Side-chain replacements in a minibinder against a GNAT family N-acetyltransferase

The binder covers a largely hydrophobic surface on a GNAT family N-acetyltransferase from Enterobacterales. At its centre, a strand offers backbone groups for hydrogen bonding, while the surrounding helices and loops present nonpolar side chains interspersed with glutamates and other polar residues.

The target sequence is: MGIQFRLAHASDVEAIFDVRTSVTENHLSRKEMQQMGITEATIAAMIAQGPCAWVAIDNGKIVGFSMILTDEGCLFSACVVPDYENKGIGRGLVSAAETELFKHHQIA

The starting design, a helical minibinder of 87 residues, is: SRERFERRIEQQFTFDLALRRFVAEHLGISLREVTRDDIRKFVREHPREIIEFLRDKIENGNLSPLHRAKIQFQLRFVEEYVEELEQ

In silico complex, binder last:
């Protein structure tokens, strides 16, 4: 009944892009992302290589995600669909991503 | 406006190891002690210093294409805020 969080799978990438294009503030279309080198294939390859993305799920539907550039120490993106904003979902996604970044970079 | 900028800072300025080190140095605290609120407050109060930090990362940071894209997006966000203040 509540929101579930888990690591993203490569099969989640289409839903991740749907979430990213659903927001109005800082909106990017798929075409704009492709011009920046951000494609479903590129993101799926990153996810397949190791833990770098998380999804928030409500009733089997992905409603938010976060993603890191692990070696560079950067939370690259975090988005929640507009209808699910202000429910602590974004904070949960960011917290999961930051936990991995602190762990990977051995920050004391 | 300041309120619009404030609401968007948390979305735009999430974890970045280099930024956290920059803020830690300026506050005189350890990297681990830096909080999300410290980052947000620093960006809000020192937007021109953040612009210079971001520009330096773009020019000298040897960034991957994805990291560069994020930094460029952050830079545009802060530049627009400062321009609104200077109207």
């Amino acid at each position: 009944m509540g929101i579930q969080f888990r690591l993203a799978h490569a099969s989640d990438v289409e839903a991740i892009f749907d979430v990213r294009t659903s927001v109005t503030e800082n909106h990017l279309s798929r075409k704009e992302m492709q011009q920046m080198g951000i494609t479903e294939a590129t993101i799926a390859a990153m996810i397949a290589q190791g833990p770098c993305a998380w999804v928030a799920i409500d009733n089997g539907k992905i409603v938010g995600f976060s993603m890191i550039l692990t070696d560079e120490g950067c939370l690259f993106s975090a988005c929640v669909v507009p209808d699910y904003e202000n429910k602590g979902i974004g904070r949960g996604l960011v917290s999961a991503a930051e936990t991995e970044l602190f762990k990977h970079h051995q920050i004391a | 406006s300041r309120e619009r900028f404030e609401r968007r800072i948390e979305q735009q300025f999430t974890f970045d190891l280099a930024l956290r080190r920059f803020v830690a140095e300026h506050l005189g605290i350890s990297l681990r002690e830096v909080t999300r609120d410290d980052i947000r407050k620093f960006v809000r109060e020192h937007p021109r210093e953040i612009i210079e930090f971001l520009r330096d990362k773009i020019e000298n940071g040897n960034l991957s294409p994805l990291h560069r894209a994020k930094i460029q997006f952050q830079l545009r966000f802060v530049e627009e805020y400062v321009e609104e203040l200077e109207q």

All structures and binding effects described here are computed, and experiments would be needed to confirm them. Each variant is compared with its parent, the best design so far. Replacements are always in the binder.

Variant 1. With methionine in place of Gln12 and phenylalanine in place of Leu17, we would expect weaker binding than the parent's. Met12, in the first helix, gives up a hydrogen bond to target Asn26. Phe17, in the second, gains contact with target Leu101, Phe102 and Ile107, but binder Thr14 loses target Leu75. The added hydrophobic contact apparently fails to compensate, though neither replacement can be blamed alone.

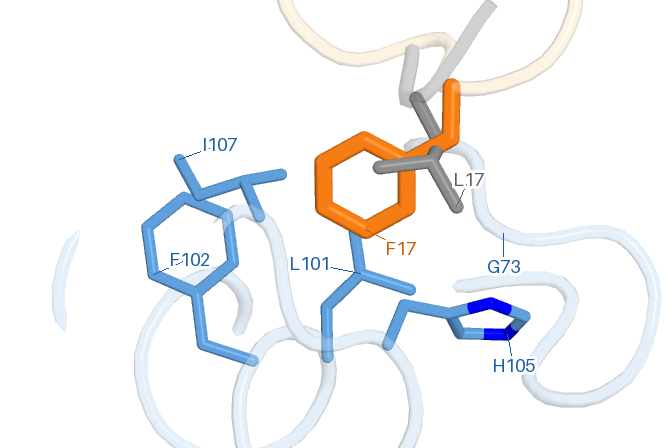
Phenylalanine in place of Leu17 beside target Gly73, Leu101, Phe102, His105 and Ile107, with the old side chain gray, the new one orange and target residues blue. Only one of the repeated predictions is pictured each time, with dashes for its possible hydrogen bonds; the text counts only contacts that most of the models share.

Variant 2. Should histidine be put in place of Leu63, recognition of the target is predicted to deteriorate. Either side chain at this loop position only grazes target Glu72, so local contacts do not explain the decline. Farther away, binder Gln12 and Thr14 lose their hydrogen bonds to the target.

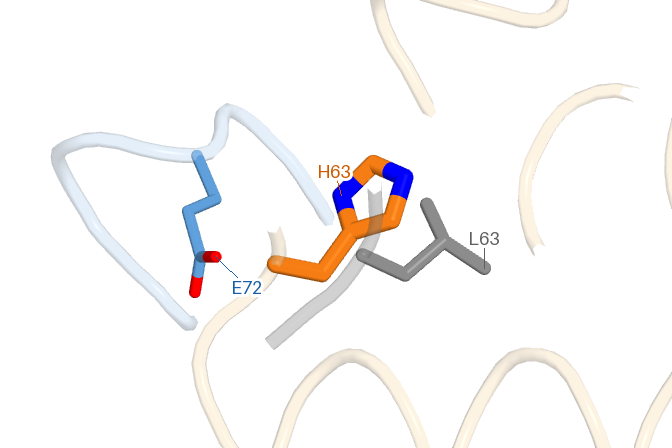
Histidine in place of Leu63, with target Glu72.

Variant 3. With methionine in place of Leu31 and valine in place of Leu66, the computed affinity declines. Leu66, in the fifth helix, nestles among target Ile38, Met46, Leu69 and Phe76, of which the shorter valine retains only Met46 and Phe76. Loop residue 31 largely withdraws from target Ile107. Either loss of hydrophobic contact could be responsible.

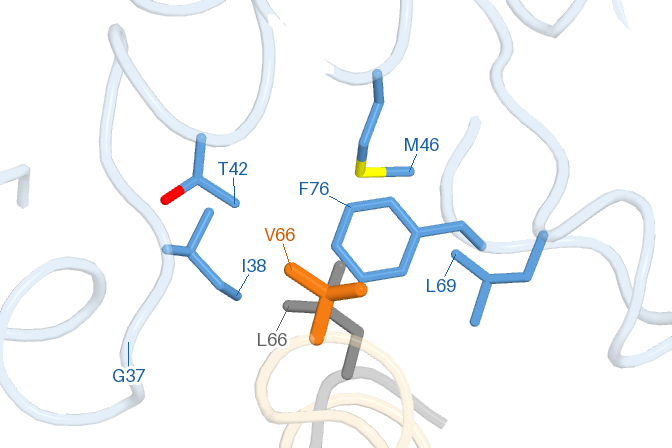
Valine in place of Leu66, with target Ile38, Met46, Leu69 and Phe76.

Variant 4. Think of lysine in place of His67 as a predicted downgrade to binding. From the fifth helix, both residues lie against target Leu69, Glu72 and Cys74, and lysine forms no salt bridge despite the nearby glutamate. Binder Arg8, Gln12 and Thr14 lose hydrogen bonds, but the cause of the decline is unclear.

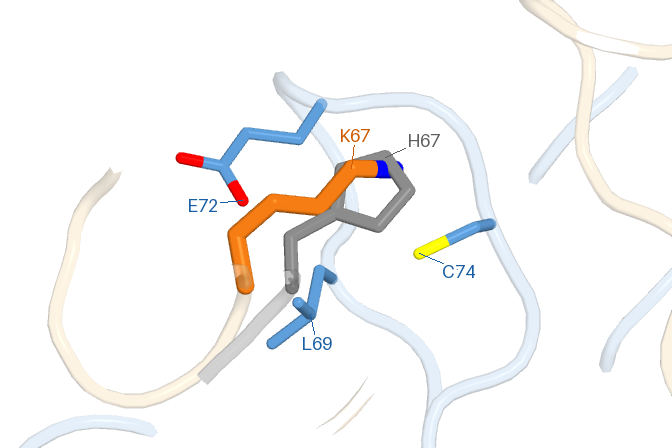
Lysine in place of His67, with target Leu69, Glu72 and Cys74.

Variant 5. The binder receives glutamate in place of Lys70 and leucine in place of Phe73, and the predicted outcome is essentially no change. Both sit in the fifth helix. Glu70 keeps target Phe76 but loses Cys74 and the hydrogen bond to the Leu75 backbone, while residue 73 trades target Asn26 for Met36. That nonpolar pairing, and a new salt bridge between binder Arg20 and target Glu98, may offset the losses.

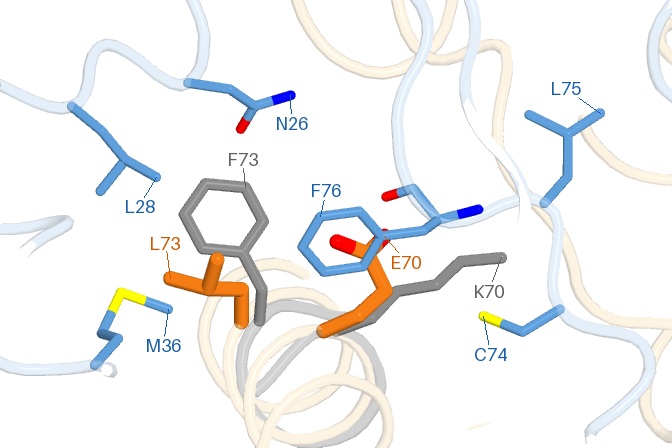
Glutamate in place of Lys70 and leucine in place of Phe73, with target Asn26, Met36, Cys74, Leu75 and Phe76.

Variant 6. Tyrosine in place of Leu17 and arginine in place of Lys70: a far worse binder, by prediction. Tyr17 keeps its backbone hydrogen bond to target Gly73 and its contact with His105, but no longer fits snugly against the glycine. Arg70 still bonds to the backbone of target Leu75 but leaves Cys74. These modest shifts do not readily explain so large a decline.

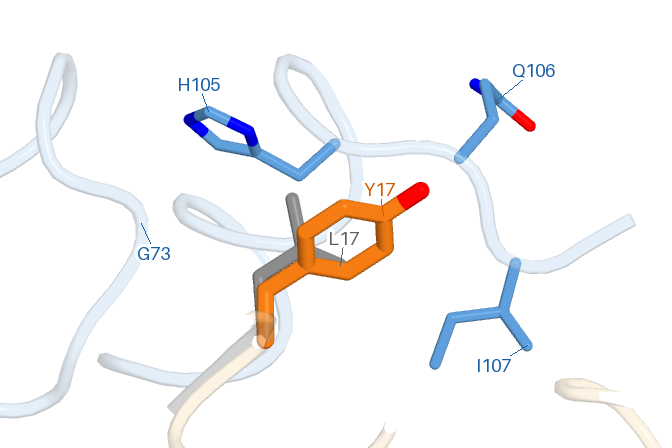
Tyrosine in place of Leu17, with target Gly73, His105, Gln106 and Ile107.

Variant 7. With glutamine in place of Arg8 and lysine in place of Arg36, we would expect binding on par with the parent's. Lys36, in the third helix, conserves the positive charge and the salt bridge to target Glu98. Gln8, in the first, only brushes target Glu25 and Asn26, which arginine engages directly. A new contact from binder Arg4 to target Glu25 may compensate.

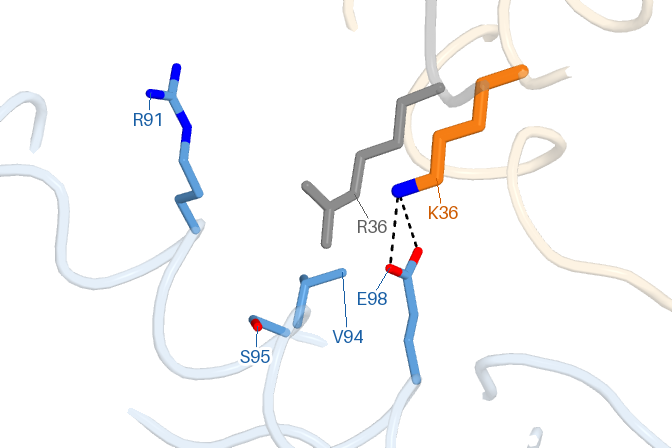
Lysine in place of Arg36, with target Arg91, Val94, Ser95 and Glu98.

Variant 8. Should threonine stand in place of Leu17, modelled recognition deteriorates. The backbone hydrogen bond to target Gly73 survives, but packing shifts from target Gly73 and His105 to Ile107. A short, partly polar side chain probably covers this patch less well than leucine does.

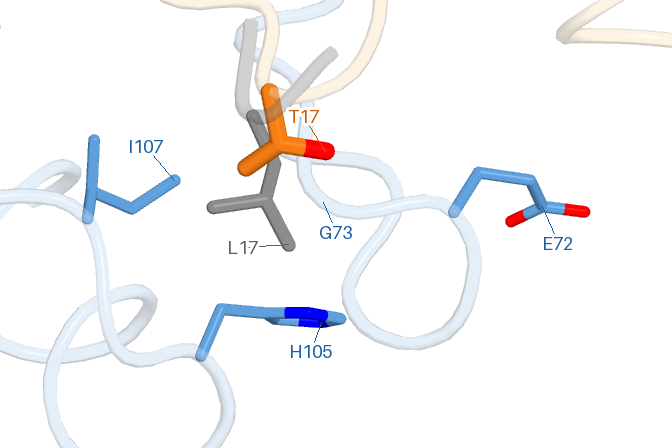
Threonine in place of Leu17, with target Glu72, Gly73, His105 and Ile107.

Variant 9. With isoleucine in place of Leu19, the predicted affinity holds steady. Neither isomer makes lasting contact with the target from this site in the second helix. Binder Gln12 and Thr14 lose their hydrogen bonds here too, which suggests that those losses alone are a poor explanation for the earlier declines.

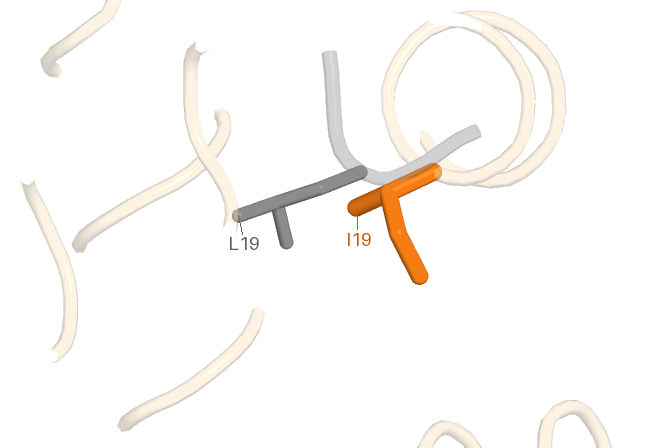
Isoleucine in place of Leu19, with no target residue near enough to be drawn.

Variant 10. Think of proline in place of Ser64, together with lysine in place of His67, as neutral for predicted binding. Proline has neither a hydroxyl nor a backbone NH, so this loop residue now rests against target Glu72 without hydrogen bonding to it. Lys67 keeps histidine's partners. Since Lys67 alone is unfavourable in variant 4, proline seems to compensate, perhaps by stiffening the loop.

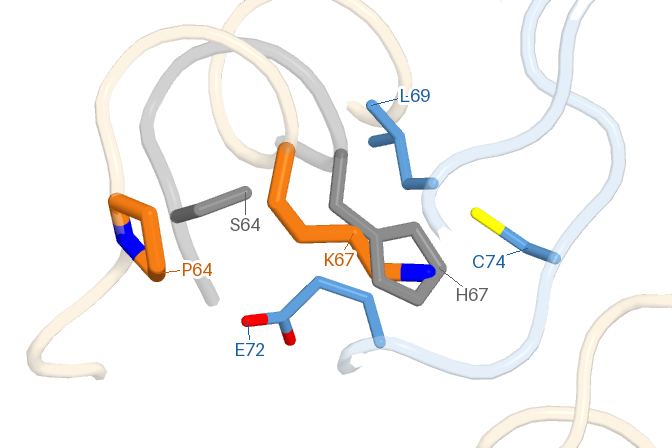
Proline in place of Ser64 and lysine in place of His67, with target Leu69, Glu72 and Cys74.

Variant 11. The binder takes tyrosine in place of Asp16 and glutamine in place of Lys70, and the computed outcome is a decline in binding. Loop residue 16 only skims the target strand in either form. Gln70 bonds to the backbone of target Phe76 as well as Leu75, but loses Cys74. An extra hydrogen bond evidently guarantees no gain, and the pairing leaves the responsible replacement unknown.

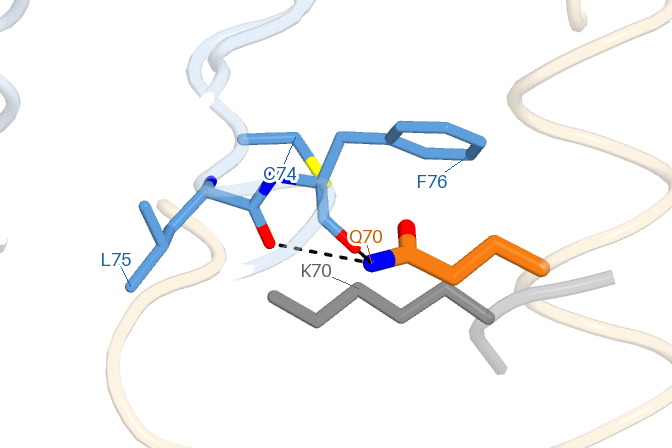
Glutamine in place of Lys70, with target Cys74, Leu75 and Phe76.

Variant 12. Alanine in place of Thr14 and tyrosine in place of Ala69: no appreciable change in predicted binding. Loop residue 14 exchanges its hold on target Leu75 for contact with Val94. Tyr69 extends from the fifth helix to target Leu28 and Met36, where alanine scarcely reaches. This packing and new salt bridges elsewhere may balance the lost hydrogen bonding.

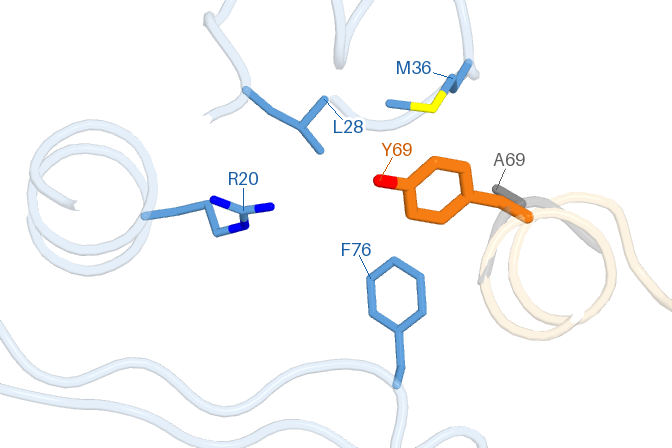
Tyrosine in place of Ala69, with target Arg20, Leu28, Met36 and Phe76.

Variant 13. For tyrosine in place of Gln12, we would expect binding to be weaker than the parent's. Tyrosine preserves the hydrogen bond to target Asn26, but binder Arg8, a helical turn away, loses its own. The ring may suit this polar site less well than glutamine, although the contacts do not settle the matter.

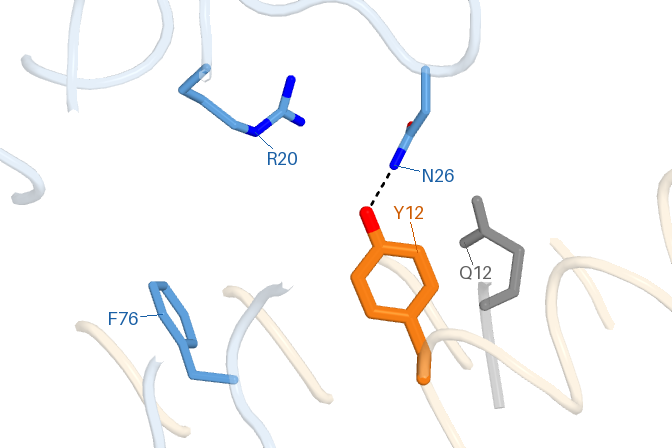
Tyrosine in place of Gln12, with target Arg20, Asn26 and Phe76.

Variant 14. Should threonine be put in place of Phe15, recognition is expected to continue much as before. This loop residue keeps its backbone hydrogen bond with target Leu75 and its contact with Glu98, but loses Gly73, Leu101 and Phe102. Its neighbours may fill in, since binder Leu17 now meets target Phe102 and binder Arg20 pairs with target Glu98. The aromatic ring appears dispensable.

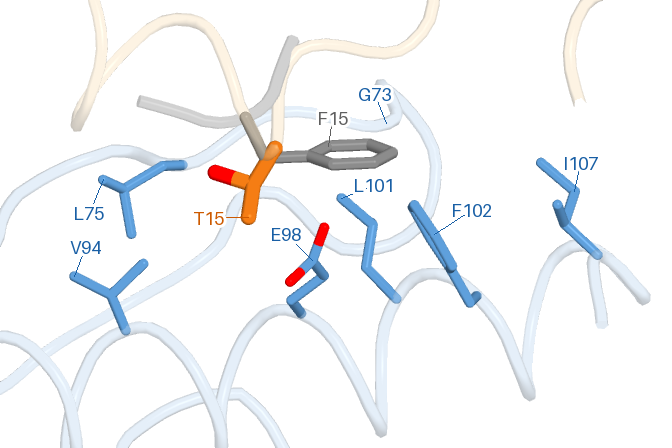
Threonine in place of Phe15, with target Gly73, Leu75, Glu98, Leu101 and Phe102.

Variant 15. With tyrosine in place of Phe15 and phenylalanine in place of Leu66, the modelled affinity declines. Tyr15 leans on target Leu75 and leaves Gly73 and Glu98. Phe66 keeps all of leucine's partners and adds target Thr42 and Ile43. Crowding by the larger residue or burial of the tyrosine hydroxyl could outweigh the added contact.

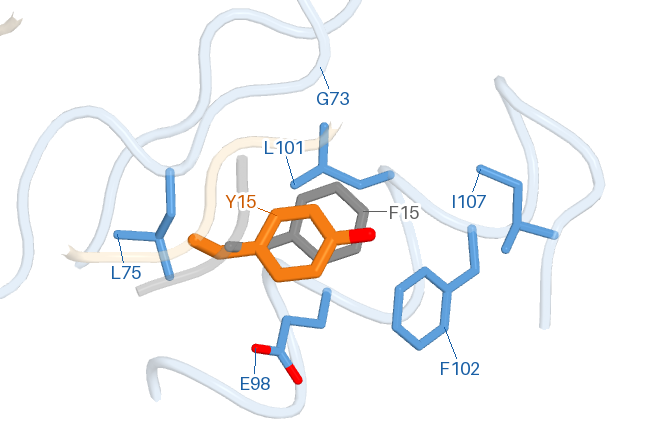
Tyrosine in place of Phe15, with target Leu75, Glu98, Leu101 and Phe102.

Variant 16. Think of tyrosine in place of Leu17, now alone, as a downgrade to predicted binding. Like threonine, it keeps the backbone bond to target Gly73 but shifts its packing from Gly73 and His105 to Ile107. The decline is smaller than in variant 6, suggesting that binder Arg70 adds to the damage there.

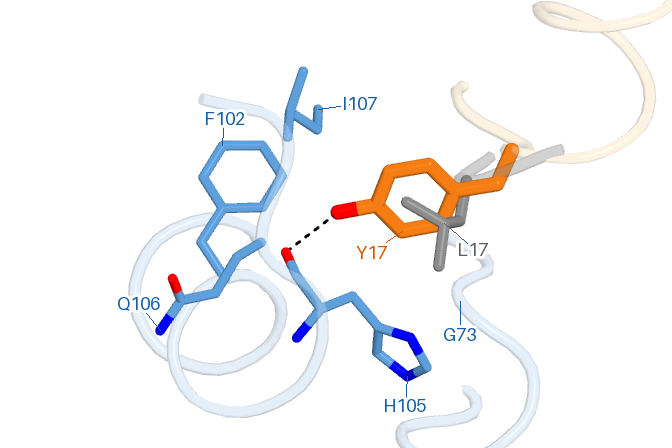
Tyrosine in place of Leu17, with target Gly73, Phe102, His105 and Ile107.

Variant 17. The binder receives isoleucine in place of Phe77, and the predicted outcome is an improvement. Phenylalanine at this site in the fifth helix has no persistent partner on the target, and isoleucine only grazes target Asn26, so the benefit is probably indirect. Binder Arg4 gains a salt bridge to target Glu25, and binder Lys70 moves its hydrogen bond from the backbone of target Leu75 to that of Phe76. This variant succeeds the starting design as the parent.

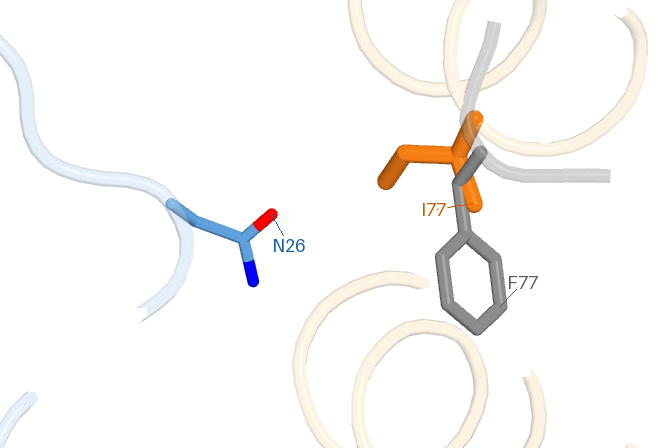
Isoleucine in place of Phe77, with target Asn26.

Variant 18. Glutamine in place of Arg8 and leucine in place of Phe15: a far better binder, as computed. Gln8 leaves target Glu25 but keeps a hydrogen bond to Asn26. Leu15 holds target Leu75 and Leu101 while trading Phe102 and Ile107 for Ala97 and Glu98, and binder Leu17 gains target Leu101 and Phe102. The two leucines may fit this helix better together, although neither replacement is tested alone. Both join Ile77 in the new parent.

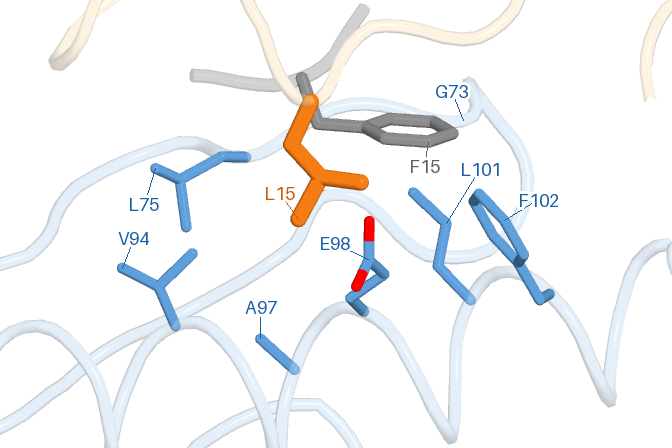
Leucine in place of Phe15, with target Leu75, Ala97, Glu98, Leu101 and Phe102.

Variant 19. With lysine in place of Arg36 and proline in place of Ser64, we would expect binding comparable to the parent's. Arg36 has no lasting target contact in this parent, whereas lysine forms a salt bridge with target Glu98. Proline forfeits serine's hydrogen bond to target Glu72. Gain and loss may cancel, and the parent is retained.

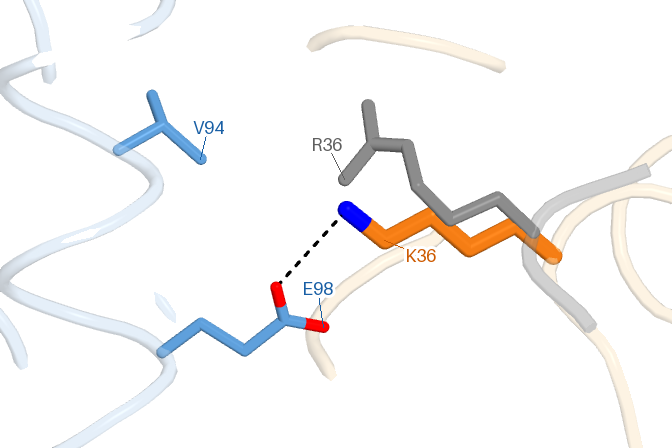
Lysine in place of Arg36, with target Val94 and Glu98.

The best design is variant 18, which carries Gln8, Leu15 and Ile77. It is predicted to bind far better than the starting design, and its interface is modelled with confidence.

Its sequence is: SRERFERQIEQQFTLDLALRRFVAEHLGISLREVTRDDIRKFVREHPREIIEFLRDKIENGNLSPLHRAKIQFQLRIVEEYVEELEQ

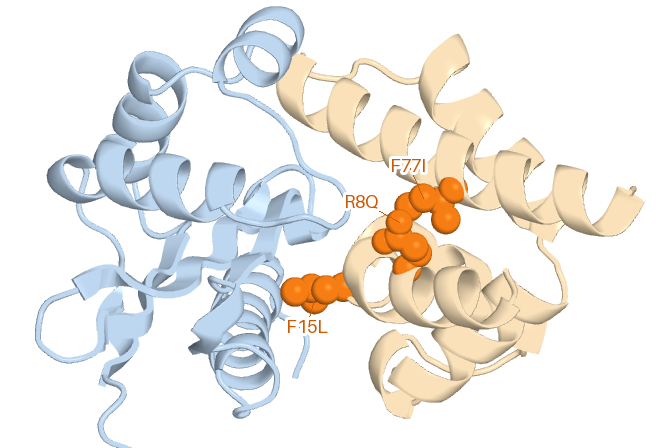
The final complex, with the target pale blue, the binder pale orange and the side chains that differ from the start as orange spheres.

The predictions favour a binder whose backbone at positions 15 and 17 hydrogen bonds to target Leu75 and Gly73, with leucine at both positions covering the helix around target Leu101. On the fifth helix, they favour leucine at 66 for the hydrophobic patch of target Ile38, Met46, Leu69 and Phe76, histidine at 67, and isoleucine over phenylalanine at 77. Polar residues complete the best interface: binder Arg4 and Arg7 pair with target Glu25, while binder Gln8, Ser64 and Lys70 hydrogen bond to target Asn26, Glu72 and the Leu75 backbone, respectively.

The predictions argue against threonine or tyrosine at binder position 17, tyrosine at 12, histidine at 63 and lysine alone at 67. Valine or phenylalanine at 66, phenylalanine at 17, and arginine or glutamine at 70 also look unfavourable, though they appear only in pairs. Overall, this surface seems to reward backbone pairing and well-fitted aliphatic side chains more than added bulk.